A nanobody against acetolactate synthase from Verrucomicrobiota

Target sequence: MPAKTTLARQPDTVTQFSVFTPNRLGRLHDLVNLLATHGVHVLALTVLDTTDSAVIRFVVDDPERARGLLVHHGFPFTESPLLAVEVDSAAELNRLMAALLEAELNINYLYSFIPHPQGKSILGLSMEDNEMAEQVLQRHQFRVLRQADVSR

Starting nanobody, numbered sequentially along the chain: EVQLVESGGGLVQAGGFLRLSCELRGSTLNDYISAWFRQAPGKEREFVAGMLANEKYAEFVKGRFTISRDNAKSTVYLQMSSLKPEDTAIYFCARTFIARSIEDESQYKYWGRGTQVTVSS

Backbone model:
Amino acid sequence: MPAKTTLARQPDTVTQFSVFTPNRLGRLHDLVNLLATHGVHVLALTVLDTTDSAVIRFVVDDPERARGLLVHHGFPFTESPLLAVEVDSAAELNRLMAALLEAELNINYLYSFIPHPQGKSILGLSMEDNEMAEQVLQRHQFRVLRQADVSR
Amino acid sequence: EVQLVESGGGLVQAGGFLRLSCELRGSTLNDYISAWFRQAPGKEREFVAGMLANEKYAEFVKGRFTISRDNAKSTVYLQMSSLKPEDTAIYFCARTFIARSIEDESQYKYWGRGTQVTVSS
């Protein structure tokens, strides 16, 4: 693992990539295919399609290799932490939303991980304050996952 | 608390240059869609430039302004050249995570307080 420094660095937090690409047919396929052909597995993905371009947000099992591929192939991208939480039922989802609402924590966006046959469902959340949201959800007995947890 | 802080405005002669900066404070998130808008006195706020995968510019700034970003500093820039008196306005930076059109001000979640640009004859 890389060396840890300040509060602004949170090693082991799930890494989300945001790839910014022209809004052209086949660009999503090109990205997914690039990752797949190099042994990098997409665990979660969502696409925002605008009139001019697309934002492809995704989580992979090997963020270090994904980063290398994106740099090598010239994709404009950013990396940001994503809050990954196990949620296995509608009742748990309701409880999660209530906990965030009670704490007055705003959600920027969220999306589901691709289901694993033997694993629990995972929800990826982008929060205005990821650290506070993590603390709130842990206090409410939700399991918050690290990169190593999702990469298994 | 998430804040956008503009800087770099001021008074400049026609034909001059300015570089506006928009720094994100209170967040390490960097997957924003970014844009600049401006509002002249008595006018509606209007789109100037936006950035996602490609830069997009309002027709009235064609070839004169350049938008760019520095993710390490959480900052978006507007390089303004060949300035004209009609460019006089308060310039606002804006960011959002989701937008159908980067030109539509109603889709931006975060706004700065604005920086005044005044271009004299």

Every structure and binding effect here is a model's prediction, presumably a reasonable guess, and none was measured.

1. The L29V, F97K, Y110S mutant was strongly disfavored by the calculation, which could not place it reliably. In the starting binder, CDR3's Phe97 had rested against target Asn108 and Tyr109, and Tyr110 had hydrogen-bonded to target Asn108 and Glu128. Lysine offered no ring and serine little reach, plausibly costlier changes than trimming CDR1's loosely engaged Leu29.

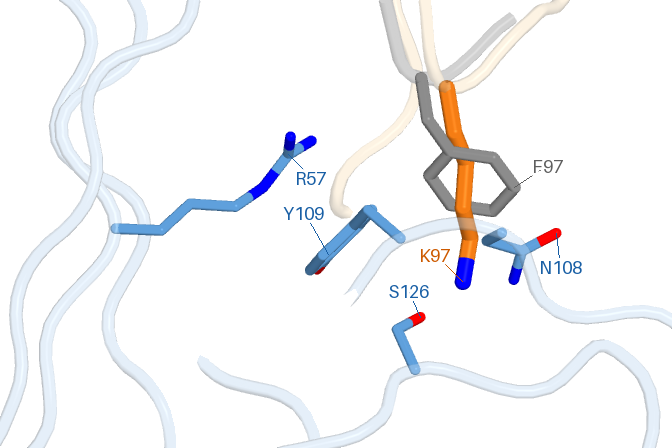
F97K beside target Arg57, Asn108 and Tyr109, with the old side chain gray, the new one orange and target residues blue. Throughout, dashed lines are the polar contacts of just the one model drawn; the text follows the consensus of the predictions, so the two can differ.

2. With D31W and F97W, predicted binding was greatly reduced, and no dependable complex emerged. Asp31 in CDR1 had formed a salt bridge with target Arg57 and a hydrogen bond with target Tyr109. Tryptophan removed that charge, and two bulky indoles may also have crowded the site.

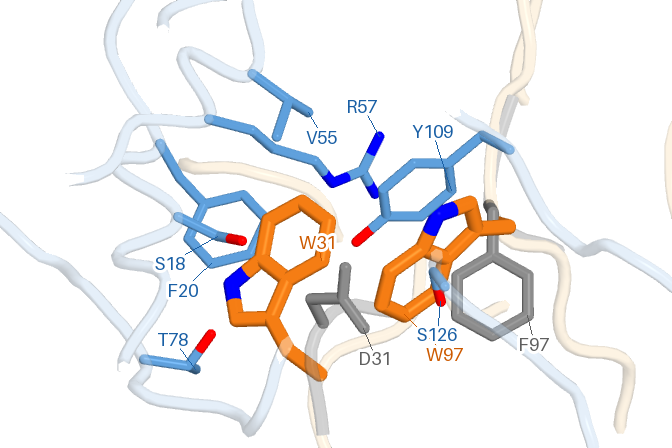
D31W and F97W laid onto the earlier pose, near target Phe20, Arg57 and Tyr109.

3. F97Y with I98L was predicted to be harmless but brought no gain, so the starting design remained the running best. Tyr97 preserved the backbone hydrogen bond to target Arg57 and the fit against target Asn108 and Tyr109. Leu98 still met target Leu48 and also reached target Tyr109. These conservative mutations left the chemistry much as it was.

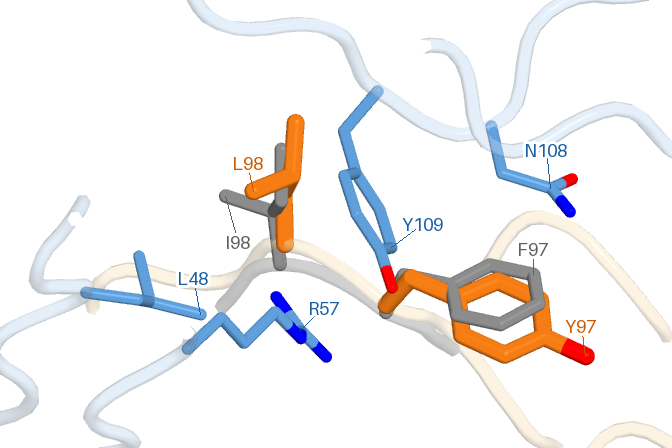
F97Y and I98L with target Leu48, Arg57, Asn108 and Tyr109.

4. The T28D, I98N, Y110R mutant was more likely to bind, by the model, and became the running best. Arg110 traded tyrosine's hydrogen bonds for a salt bridge with target Glu128, a natural charge match. Asn98 stayed against target Leu48, so that contact did not need a hydrophobic side chain. In CDR1, Asp28 grazed target Pro81, where threonine had made no lasting contact. The salt bridge was an appealing explanation, though no mutation was tested alone.

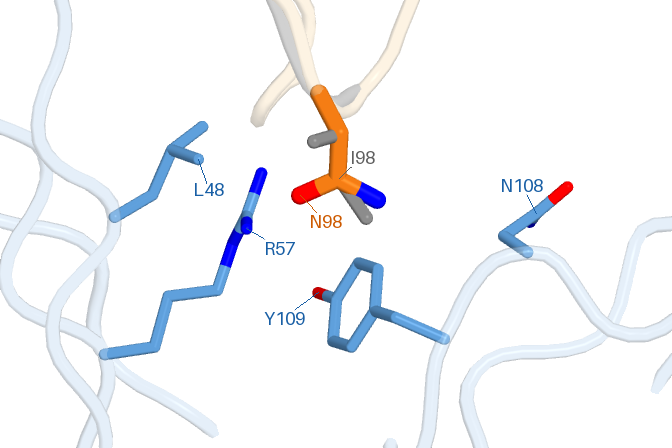
I98N among target Leu48, Arg57, Asn108 and Tyr109.

5. R95S with N98T was predicted to be very damaging, leaving the binder's position uncertain. In the running best, Arg95 of CDR3 also formed a salt bridge with target Glu128, which serine could not supply. Threonine's branched side chain might additionally have sat differently against target Leu48 than asparagine did.

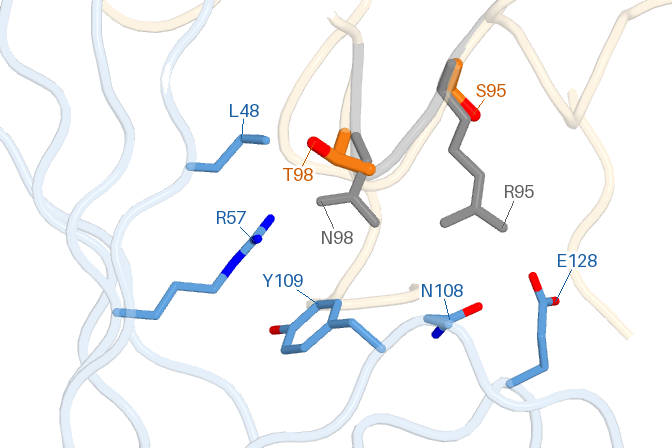
R95S and N98T laid onto the earlier pose, with target Leu48 and Glu128.

6. A53T with N98V was heavily disfavored by the calculation and gave no credible binding mode. Ala53 in CDR2 had nestled against target Phe20, Thr21 and Pro22, where threonine may have been too large. Valine resembled the isoleucine that originally met target Leu48, which made position 53 the likelier culprit.

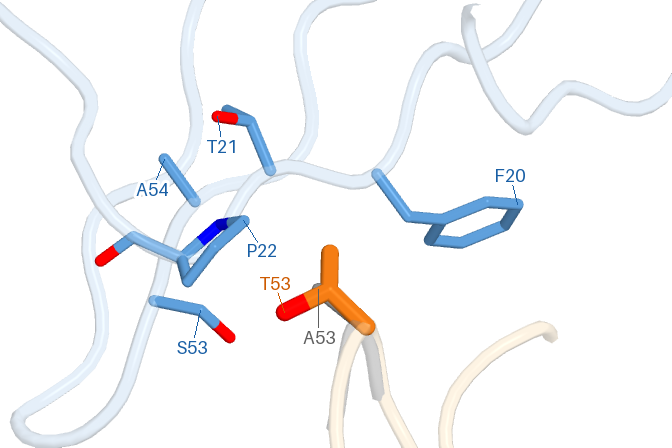
A53T laid onto the earlier pose, beside target Phe20, Thr21 and Pro22.

7. Predicted binding fell sharply for L52M, A53L and N98K, and the model found no convincing complex. CDR2's Leu52 had lain against target Phe20, Thr50, Ser53 and Val55. Methionine and a larger neighbor at 53 probably disturbed that fit, while Lys98 would have brought a positive charge near target Leu48 and Arg57.

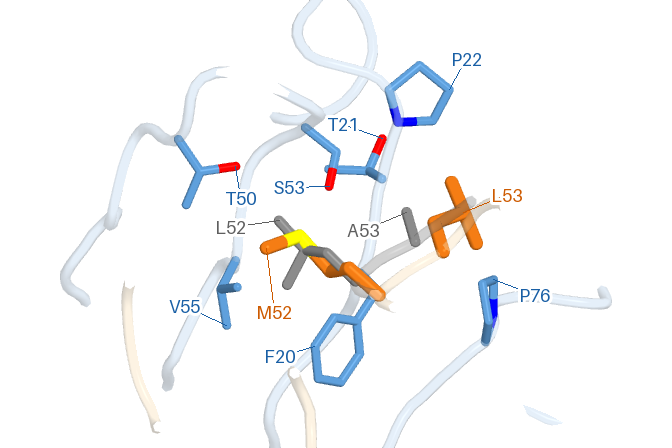
L52M and A53L with target Phe20, Thr21, Pro22 and Val55.

8. The D31S, R100S mutant was far less likely to bind, by the model, and lacked a reliable placement. In the running best, Asp31 hydrogen-bonded to target Gln16 and Tyr109 besides pairing with target Arg57. Serine was polar but shorter and uncharged. Arg100 in CDR3 bonded to target Thr51 backbone to backbone, which serine could in principle retain, so suspicion fell mainly on the lost carboxylate.

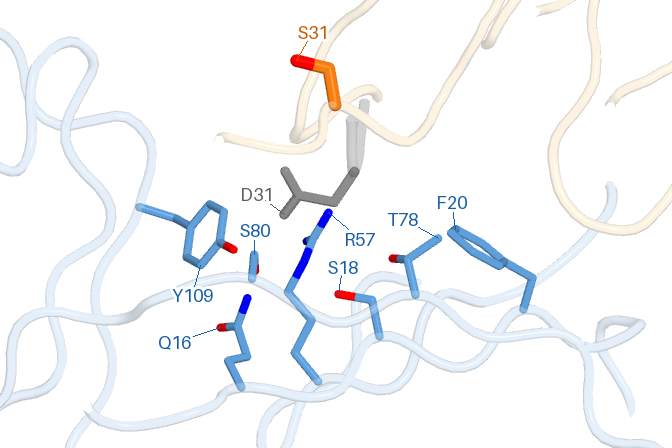
D31S near target Gln16, Arg57 and Tyr109.

9. D31W, I33A and F97L together were predicted to be severely harmful, with no trustworthy structure for the complex. The binder again lost its acidic partner for target Arg57, and it also gave up the ring lying against target Asn108 and Tyr109. Ile33 in CDR1 had only skimmed target Leu48, so shortening it perhaps mattered less.

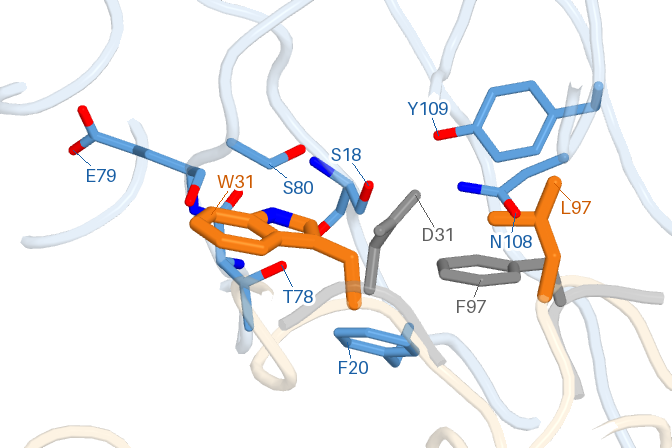
D31W and F97L laid onto the earlier pose, with target Phe20, Asn108 and Tyr109.

10. For D31W with F97H, predicted binding was again much reduced and the orientation unresolved. Histidine kept a ring to face target Asn108 and Tyr109, though a smaller, more polar one. Three different residues at 97 had now fared badly alongside Trp31, suggesting that replacing Asp31 was the shared problem.

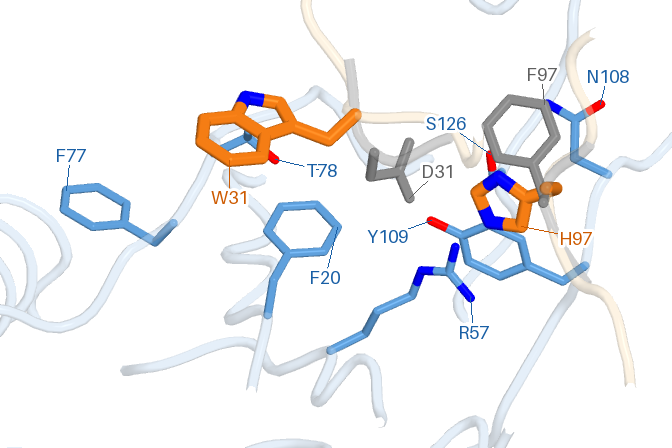
D31W and F97H laid onto the earlier pose, near target Arg57, Asn108 and Tyr109.

11. The calculation strongly disfavored D28S, D31H and L52S, and could not dock the mutant with assurance. His31 could form hydrogen bonds but had no negative charge for target Arg57. Ser52 withdrew hydrophobic bulk from target Phe20 and Val55. Either might have sufficed, whereas Asp28 had only a glancing contact with target Pro81 to lose.

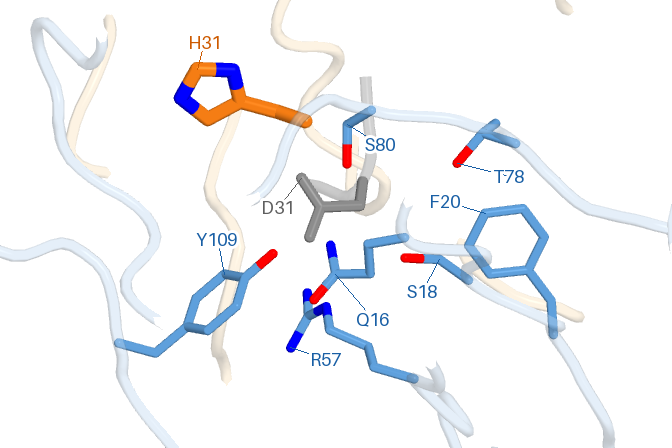
D31H with target Gln16, Arg57 and Tyr109.

12. A53P with N54L was predicted to be harmful, though less drastically, and a complex was still modelled. Pro53 kept target Phe20 but exchanged target Thr21 and Pro22 for Pro76. Leu54 lost asparagine's faint contact with target Pro22. Binder Asp31 no longer leaned on target Tyr109, nor Leu52 on target Val55, although Asn98 gained a hydrogen bond to target Arg57. The altered CDR2 seemed to have shifted the fit more widely.

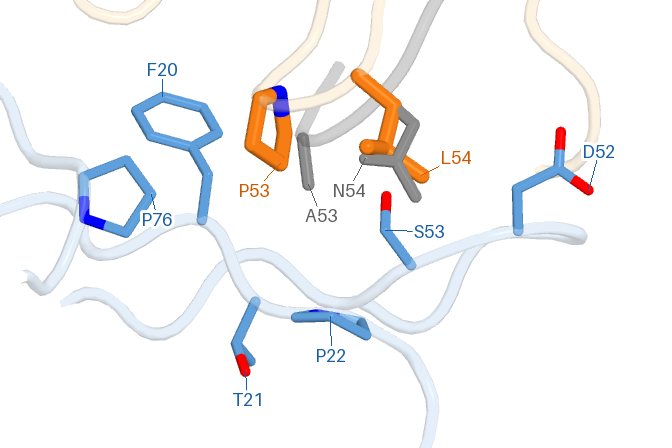
A53P and N54L beside target Phe20, Thr21, Pro22 and Pro76.

13. D31F with L52V left the nanobody much less likely to bind, by the model, and without a well-defined position. Phenylalanine could provide neither Asp31's salt bridge nor its side-chain hydrogen bonds. Valine remained hydrophobic but may have been too short to span target Phe20 and Val55.

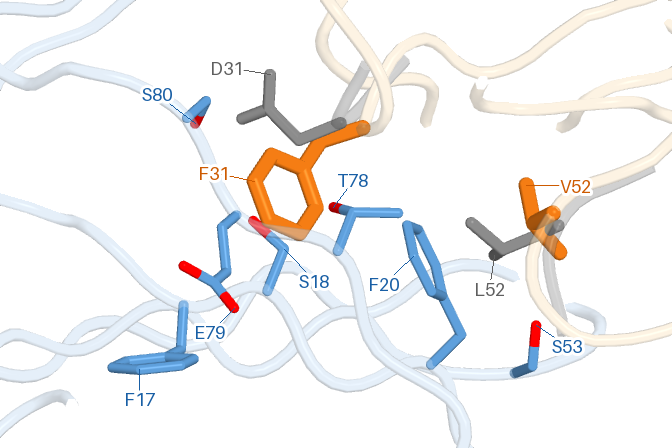
D31F and L52V laid onto the earlier pose, with target Ser18, Phe20 and Ser53.

14. N54T with A99G was predicted to be advantageous, and both were carried into the running best. Thr54 settled against target Pro22, which asparagine had only brushed. Gly99 stayed lightly in contact with target Leu48 and Thr50, now also Asp49, and may have let CDR3 relax. Binder Asp31 gained a hydrogen bond to target Ser18, and Ile33 closed onto target Leu48. Meanwhile, binder Asn30 lost its hydrogen bond to target Thr78, and Leu52 its contact with target Ser53. The benefit could not be assigned to either mutation alone.

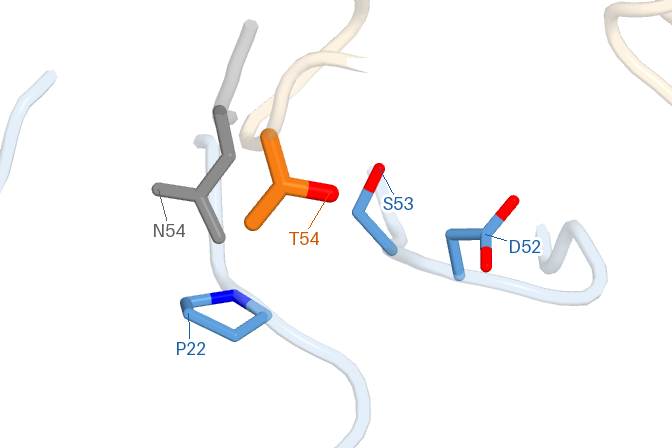
N54T with target Pro22, Asp52 and Ser53.

15. With L29N and F97Y, predicted binding improved, and both mutations were kept. Leu29 had sat loosely in a largely polar patch, whereas Asn29 lay against target Ser80 and hydrogen-bonded to target Tyr109 and Ser126. Tyr97 reproduced phenylalanine's contacts, as in mutant 3, making Asn29 the more plausible source of the gain. Binder Asp28 drew closer to target Pro81, Leu52 reached target Leu48, and framework Asn71 replaced Asn30 against target Thr78.

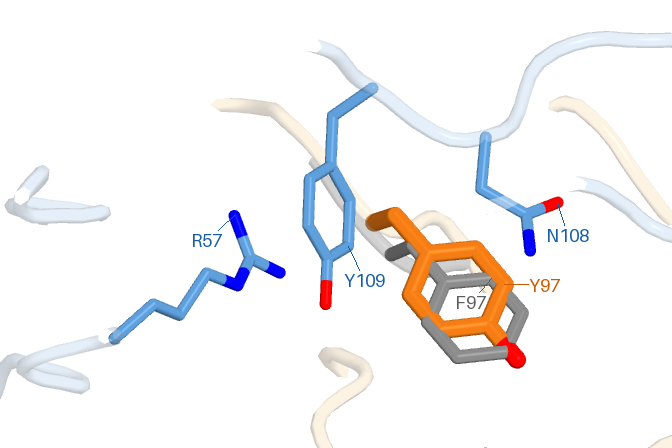
F97Y beside target Arg57, Asn108 and Tyr109.

Mutant 15 was the overall best, carrying T28D, L29N, N54T, F97Y, I98N, A99G and Y110R. Its interface was modelled confidently, and its predicted binding was far better than the starting design's.

Final sequence: EVQLVESGGGLVQAGGFLRLSCELRGSDNNDYISAWFRQAPGKEREFVAGMLATEKYAEFVKGRFTISRDNAKSTVYLQMSSLKPEDTAIYFCARTYNGRSIEDESQYKRWGRGTQVTVSS

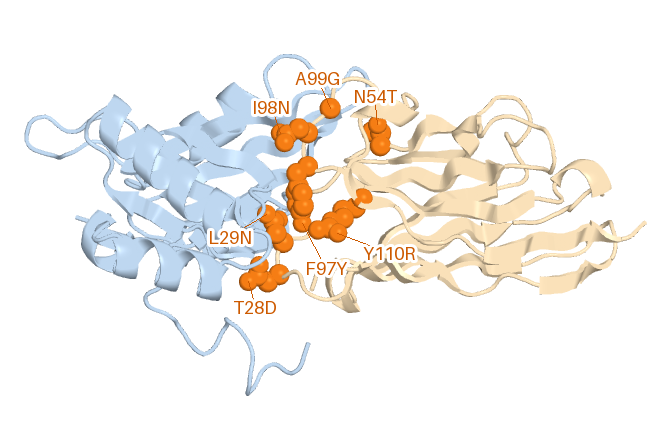
The final complex, with the target pale blue, the binder pale orange and side chains that differ from the start as orange spheres.

For this target, the predictions favored aspartate at binder position 31, paired with target Arg57 and hydrogen-bonded to target Gln16, Ser18 and Tyr109. They favored asparagine at 29 for the neighboring polar patch, phenylalanine or tyrosine at 97 against target Asn108 and Tyr109, and arginine at 110 opposite target Glu128. In CDR2, they preferred leucine at 52 against target Phe20 and Val55, a small alanine at 53 and threonine at 54 beside target Pro22. Asn98 and Gly99 suited CDR3. The changes to avoid were replacing Asp31, enlarging Ala53, shrinking Leu52 and removing Arg95's charge, although each was tested only alongside other mutations.